# A nanobody interface with a bacterial VOC family protein

The target, a bacterial VOC family protein: MGAPVEWFDIMGKDGEQLKKFYSSLFGWKINSDNPMNYGVTDTDSGRGIGGGIATDEQGQPSVTIYITVKDINAKLKEIKTSGGSVLIERTVIPEMVTFAIFSDPDGNKIGLVEETECHDG

The starting binder, a nanobody (VHH) of 117 residues: QVQLQESGGGLVQAGGSLRLSCAASGSISDFLFMGWYRQAPGKQRELVAVITDDGTNYADSVKGRFTISRDNAKNTVYLQMDSLRPEDTAVYYCNAAAGPYIGSQYWGQGTQVTVSS

The site is largely hydrophobic and is built from strands and the loops beside them. On the target, Trp7, Tyr38 and Tyr66 form an aromatic group near Asp9 and Met11, with a loop carrying Asn34, Pro35 and Met36 alongside. Ile93, Met96, Val97 and Phe99 make a second nonpolar patch, bordered by the acidic Glu89 and Glu95. The starting nanobody lays CDR3 across the aromatic group, while CDR1 reaches both the loop and the nonpolar patch.

Residues are numbered sequentially along each chain, without an antibody numbering scheme. Each variant carries a substitution in the binder and is compared with the template, the best design up to that point. None of these nanobodies has been made or assayed, so all structures and effects on binding are predictions.

## CDR3 and CDR1 between target Met36 and Phe99

The substitution A96L, at the base of CDR3, sharply decreases predicted affinity. Binder Ala96 only grazes target Met36, and with leucine there the complex cannot be modelled reliably. A slight contact need not mean spare room: the larger side chain may crowd the base of the loop.

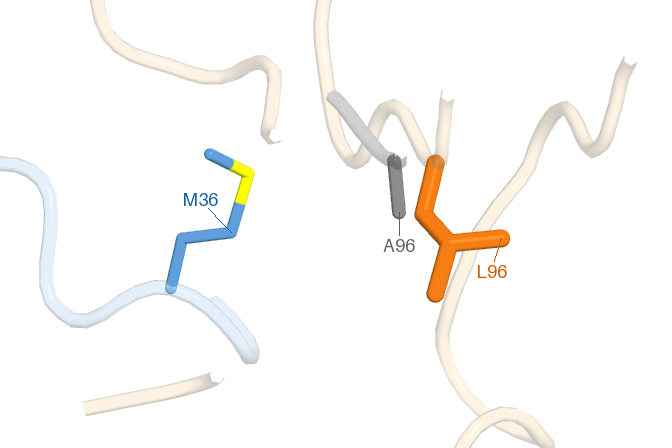
A96L beside target Met36, with the old side chain in gray, the new one in orange and target residues in blue. Throughout, dashed lines are the polar contacts of just the one model drawn; the text follows the consensus of the predictions, so the two can differ.

P100F, in CDR3, gives a poorer predicted binder. Binder Pro100 rests on target Val97 and Phe99; phenylalanine keeps these partners and also reaches target Met36, Tyr38 and Met96. The nanobody shifts, however, and although it finds new contacts elsewhere, its Phe31 leaves target Pro35 and Met36 and its Leu32 leaves target Met96. The added bulk, or the loss of proline's backbone restraint, probably costs more than the extra packing returns.

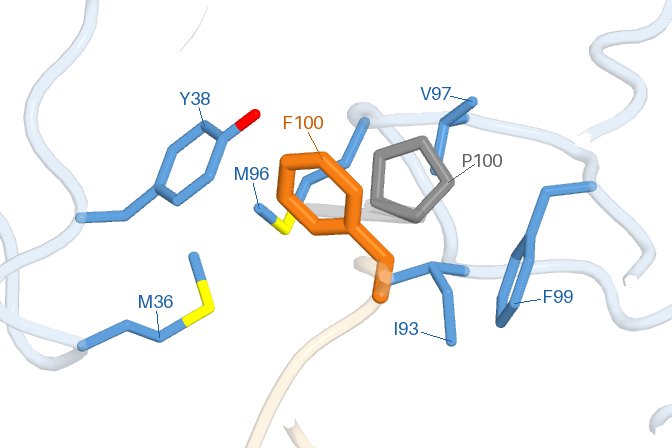
P100F among target Met36, Tyr38, Ile93, Met96, Val97 and Phe99.

With F33G in CDR1, predicted affinity decreases steeply. The ring of binder Phe33 lies against target Ile93 and Phe99, and the glycine variant has no dependable binding geometry. Removing the side chain presumably leaves this nonpolar patch uncovered and makes the loop more flexible.

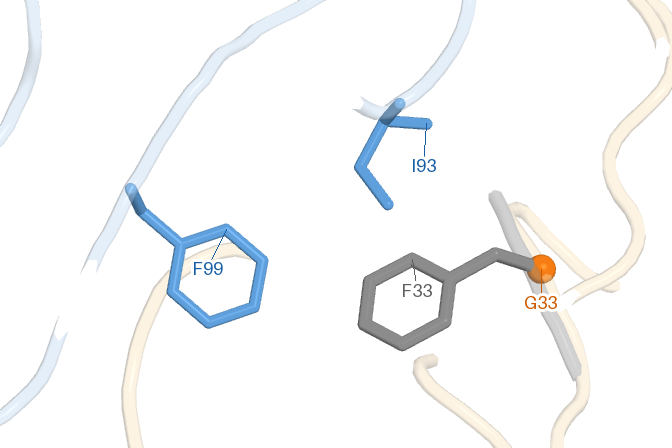
F33G, laid onto the template's pose, with target Ile93 and Phe99.

A97W makes a much poorer predicted binder. Like its neighbor in CDR3, binder Ala97 has only a glancing contact with target Met36. Tryptophan yields no trustworthy model of the complex, which again suggests little space at the base of the loop.

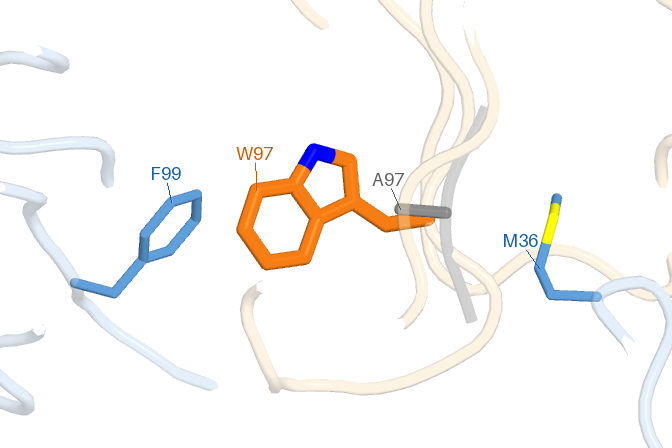
A97W, laid onto the template's pose, near target Met36 and Phe99.

F33L also brings a large decrease in predicted affinity. Leucine preserves the hydrophobic character of the ring that meets target Ile93 and Phe99, yet the variant's placement is uncertain. A branched aliphatic group apparently cannot stand in for the flat, longer phenyl side chain.

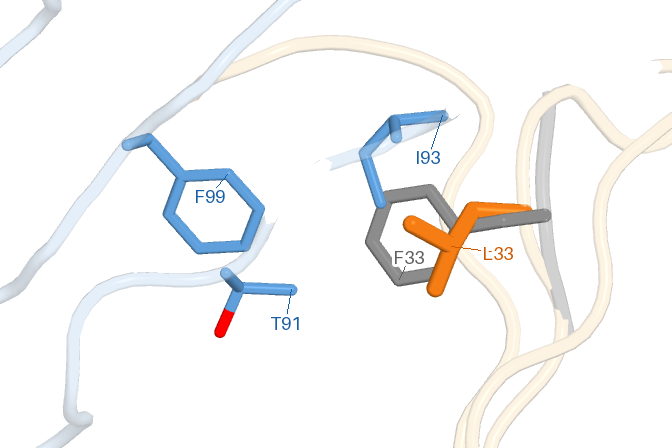
F33L, laid onto the template's pose, with target Thr91, Ile93 and Phe99.

## The end of CDR3 and the edge of the nonpolar patch

Predicted affinity increases with Y106L, at the end of CDR3. Both tyrosine and leucine lie against target Met36, so the visible differences are elsewhere. In the framework, binder Tyr37 moves from target Ile88 to Thr91, binder Gln44 meets target Glu89, and binder Arg45 forms a backbone-to-backbone hydrogen bond with that same glutamate. Binder Phe33 gives up its contact with target Phe99. The smaller leucine may let the framework settle closer to the target. This variant becomes the template.

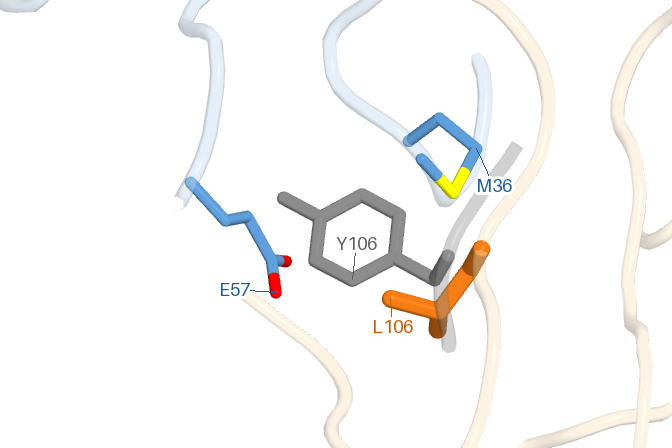
Y106L with target Met36 and Glu57.

D54R, in CDR2, leaves predicted affinity essentially unchanged. Binder Asp54 is at the fringe of target Glu95, whereas arginine forms a salt bridge with it, and binder Phe33 regains target Phe99. Pairing opposite charges looks attractive, but at the rim of an interface, competition from water and the cost of ordering a long side chain may cancel the gain. The template keeps Asp54.

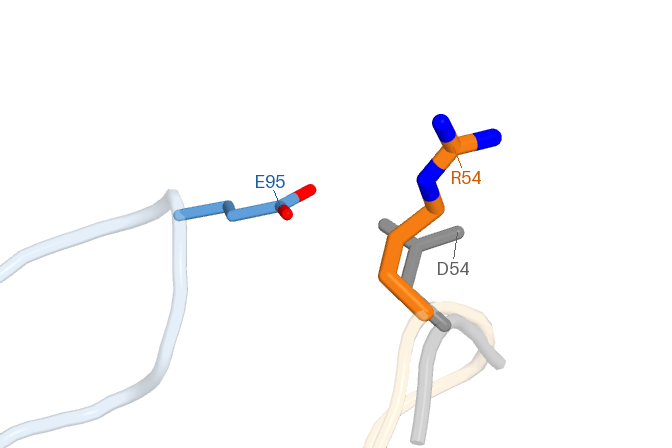
D54R beside target Glu95.

The CDR2 substitution N57T produces a far poorer predicted binder. Binder Asn57 sits against target Pro94, and with threonine the nanobody has no well-defined position on the target. Threonine branches right next to the backbone, which may disturb the local conformation or the fit against the proline ring.

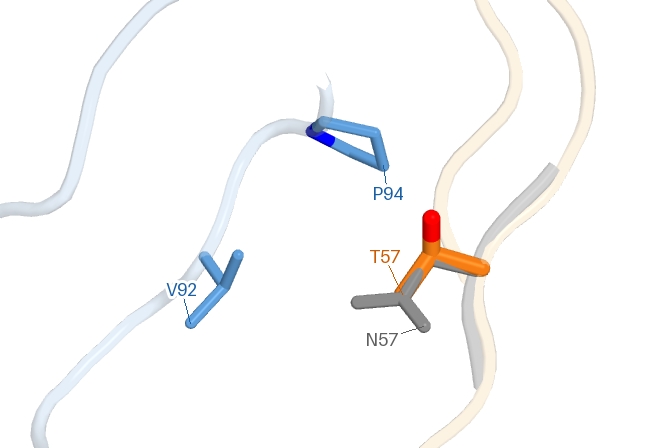
N57T, laid onto the template's pose, near target Val92 and Pro94.

For F33D, the result is a steep decrease in predicted affinity. In this template, binder Phe33 covers target Ile93; the aspartate variant gives no reliable complex. A short carboxylate offers little nonpolar surface and would probably have to shed water with no compensating partner.

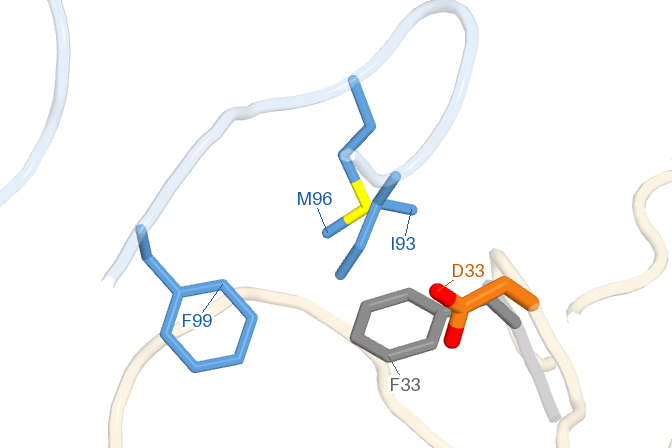
F33D facing target Ile93, Met96 and Phe99.

T56R is neither a better nor a poorer predicted binder to any clear degree. Threonine and arginine at this CDR2 position both just brush target Pro94. The side chain seems to contribute little to the interface, and the template retains Thr56.

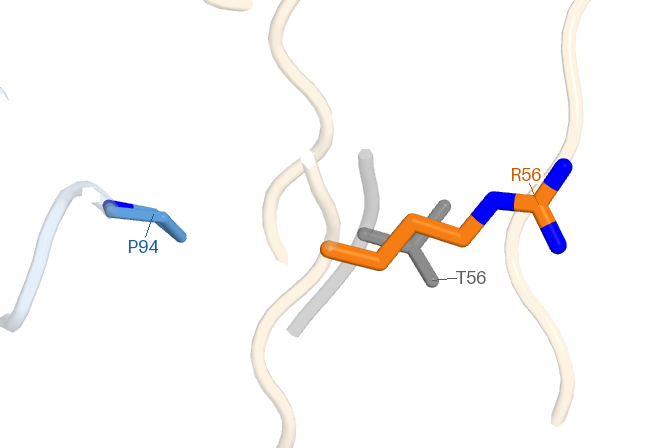
T56R beside target Pro94.

## Around target Asp9, Pro35 and Tyr38

G103R, in CDR3, greatly decreases predicted affinity. Binder Gly103 hydrogen-bonds through its backbone to target Asp9. Arginine might seem a natural partner for that acid, but no convincing bound arrangement emerges. Glycine probably allows a close approach, or a backbone conformation, that a long side chain prevents.

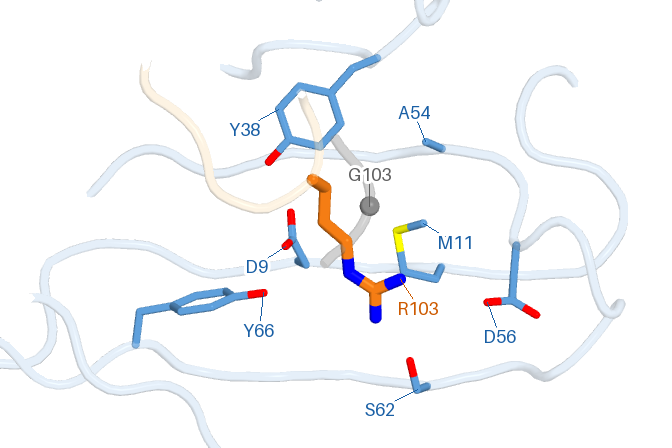
G103R among target Asp9, Met11, Tyr38, Ala54 and Tyr66.

D30W, in CDR1, is a much poorer predicted binder. Binder Asp30 lies against target Pro35. Although aromatic rings often stack well on proline, the tryptophan variant cannot be placed with confidence. Bulk may play a part, as may the loss of the carboxylate.

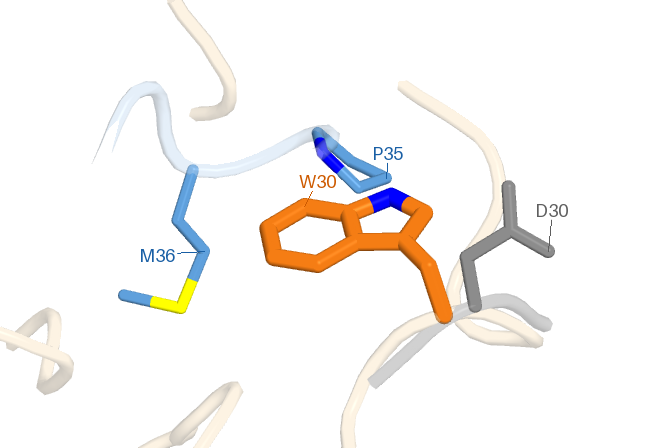
D30W next to target Pro35 and Met36.

A large decrease in predicted affinity follows S104I. Binder Ser104, in CDR3, is tucked against target Tyr38, and isoleucine leaves the binding geometry unresolved. The surroundings are fairly nonpolar, but a branched side chain is probably too large so near the backbone hydrogen bonds to target Asp9.

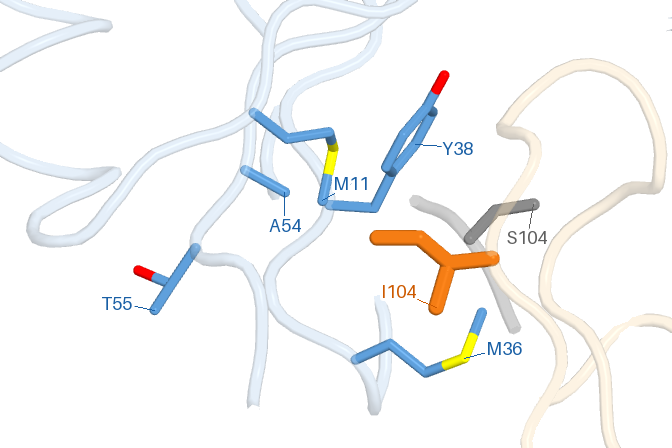
S104I with target Met11, Met36, Tyr38, Ala54 and Thr55.

## CDR2 and CDR1 along the target's proline loops

N57D gives a better predicted binder. Aspartate rests on target Pro94 just as binder Asn57 does, so the contacts do not explain the increase. Asparagine and aspartate share a shape that threonine lacks, which may be why both fit, but the advantage of the charge remains unclear. Asp57 joins Leu106 in the template.

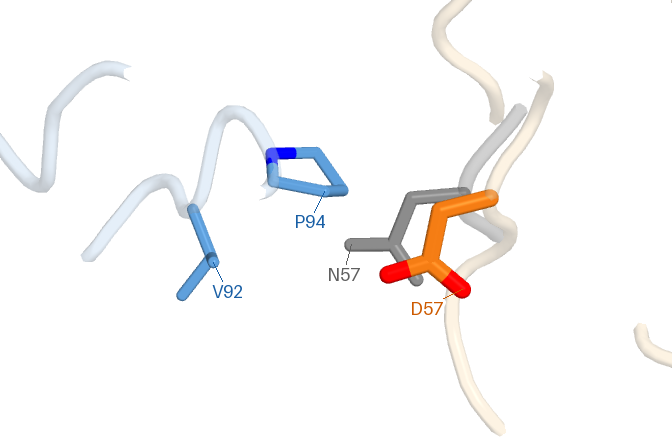
N57D near target Val92 and Pro94.

With D30N, predicted affinity decreases sharply. Binder Asp30 contacts target Pro35, and asparagine is almost the same size, yet the modelled complex becomes unreliable. Since tryptophan and asparagine both fare badly, the carboxylate itself may matter, perhaps in shaping CDR1. The proline contact alone does not account for it.

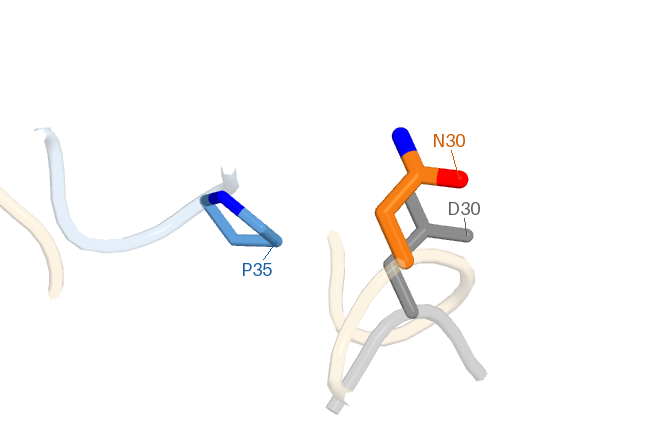
D30N beside target Pro35.

F33Y yields a far poorer predicted binder. Tyrosine still lies on target Ile93, as binder Phe33 does, so no lost contact explains the result. The added hydroxyl may be cramped or poorly solvated. Taken with glycine, leucine and aspartate, it points to a position that needs both the shape and the nonpolar tip of phenylalanine.

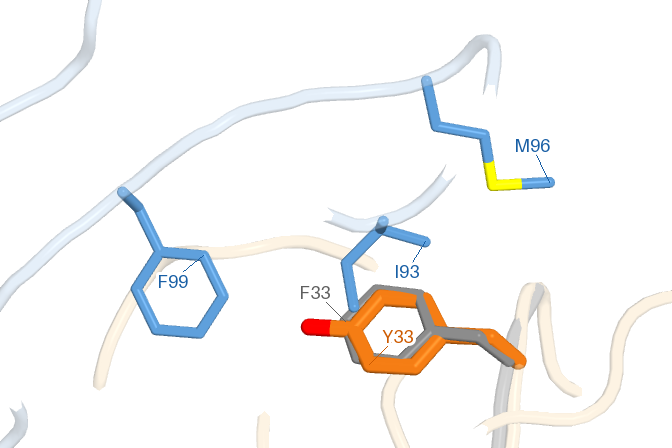
F33Y facing target Ile93, Met96 and Phe99.

Predicted affinity decreases greatly with L32V in CDR1. Valine keeps the contact that binder Leu32 makes with target Met96, but the nanobody changes position. Binder Phe33 and Pro100 now reach target Met96, and binder Ala98 reaches target Pro35. Meanwhile binder Thr52 loses target Met96, binder Gln44 loses target Glu89, and the backbone hydrogen bond from binder Arg45 to target Leu87 breaks. The shorter side chain appears to reseat the loops at the framework's expense.

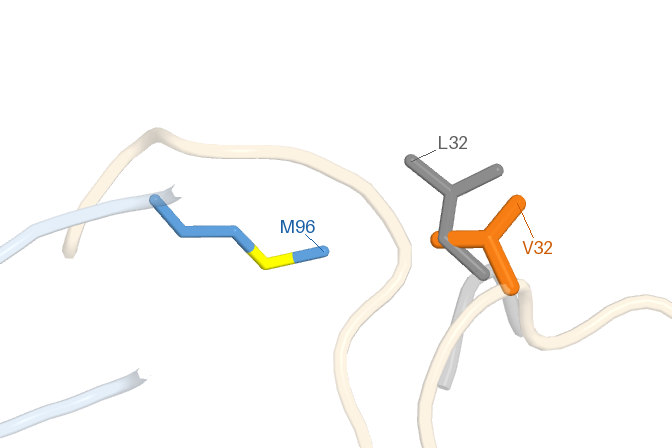
L32V with target Met96, the earlier binder laid onto the variant's pose.

## CDR3 beside target Tyr38

The substitution A98V increases predicted affinity. Binder Ala98 touches target Asn34 and Met36; valine keeps Asn34 and exchanges Met36 for target Pro35 and Tyr38. Its extra methyl groups plausibly fill a small hollow between the target's loop and the tyrosine ring. Val98 is carried into the template.

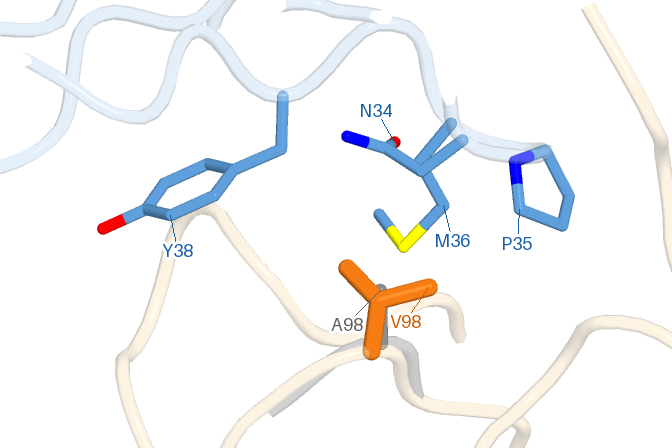
A98V among target Asn34, Pro35, Met36 and Tyr38.

Y101R makes a poorer predicted binder. Binder Tyr101 nestles among target Trp7, Tyr38 and Tyr66. Arginine keeps Trp7 and Tyr66 and reaches target Asp9, but loses Tyr38. Although binder Leu32 picks up target Met96, the backbone hydrogen bond from binder Ile102 to target Asp9 disappears. An aromatic ring seems to suit this pocket better, and to hold the neighboring backbone in a better position. The template keeps Tyr101.

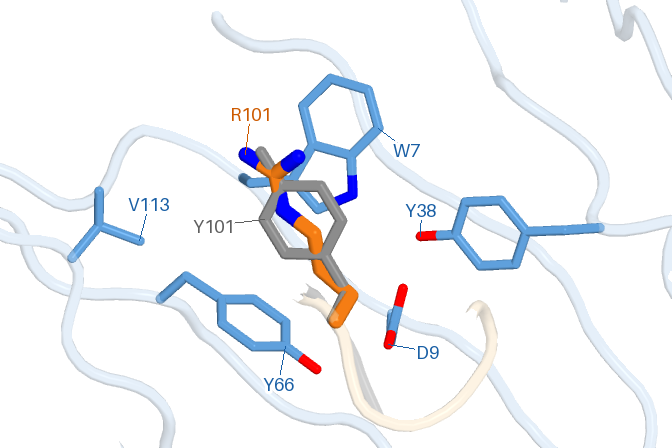
Y101R with target Trp7, Asp9, Tyr38, Tyr66 and Val113.

## The assembled interface

The best design combines N57D, A98V and Y106L. It is a far better predicted binder than the starting nanobody, and its interface is modelled with confidence.

Its sequence: QVQLQESGGGLVQAGGSLRLSCAASGSISDFLFMGWYRQAPGKQRELVAVITDDGTDYADSVKGRFTISRDNAKNTVYLQMDSLRPEDTAVYYCNAAVGPYIGSQLWGQGTQVTVSS

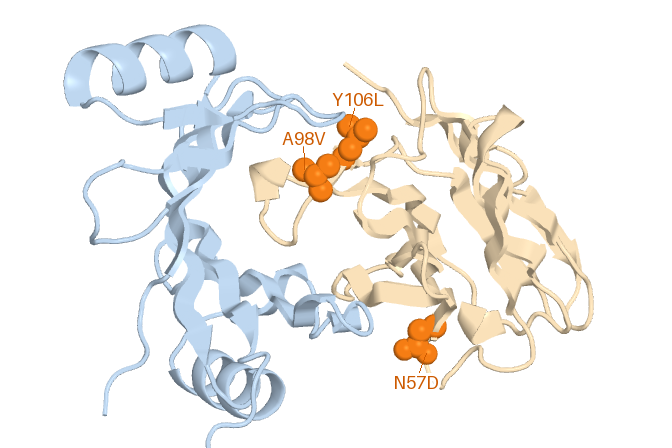
The whole final complex, with the target in pale blue, the binder in pale orange and the side chains that differ from the start as orange spheres.

## What this target wants from a binder

The predictions favor a closely fitted CDR3 at the center. Binder Tyr101 supplies a ring for target Trp7, Tyr38 and Tyr66, and binder Pro100 a compact surface for target Val97 and Phe99. Binder Ile102 covers target Met11 and Ile101, while its backbone hydrogen-bonds to target Asp9 and Tyr66; binder Gly103 also bonds to that aspartate. Around this core, moderate aliphatic side chains are favored: valine at binder position 98 against the target's Pro35 and Tyr38, and leucine at 106 against its Met36. Binder positions 96, 97, 103 and 104 are best left small.

In CDR1, the predictions favor phenylalanine at 33 over target Ile93, leucine at 32 and aspartate at 30, and even conservative replacements are costly. In CDR2, aspartate is preferred at 57 against target Pro94, while arginine at 54 or 56 is tolerated without clear benefit. The framework extends the modelled interface, with binder Arg45 pairing its backbone with target Leu87 and Glu89, and binder Tyr37 and Leu47 resting on target Thr91.

The changes to avoid are large side chains at the tight CDR3 positions, arginine at 101 or 103 near target Asp9, and substitutions that gain local contacts while displacing the rest of the nanobody. On this surface, the predictions favor modest adjustments that preserve the aromatic packing and the backbone hydrogen bonds.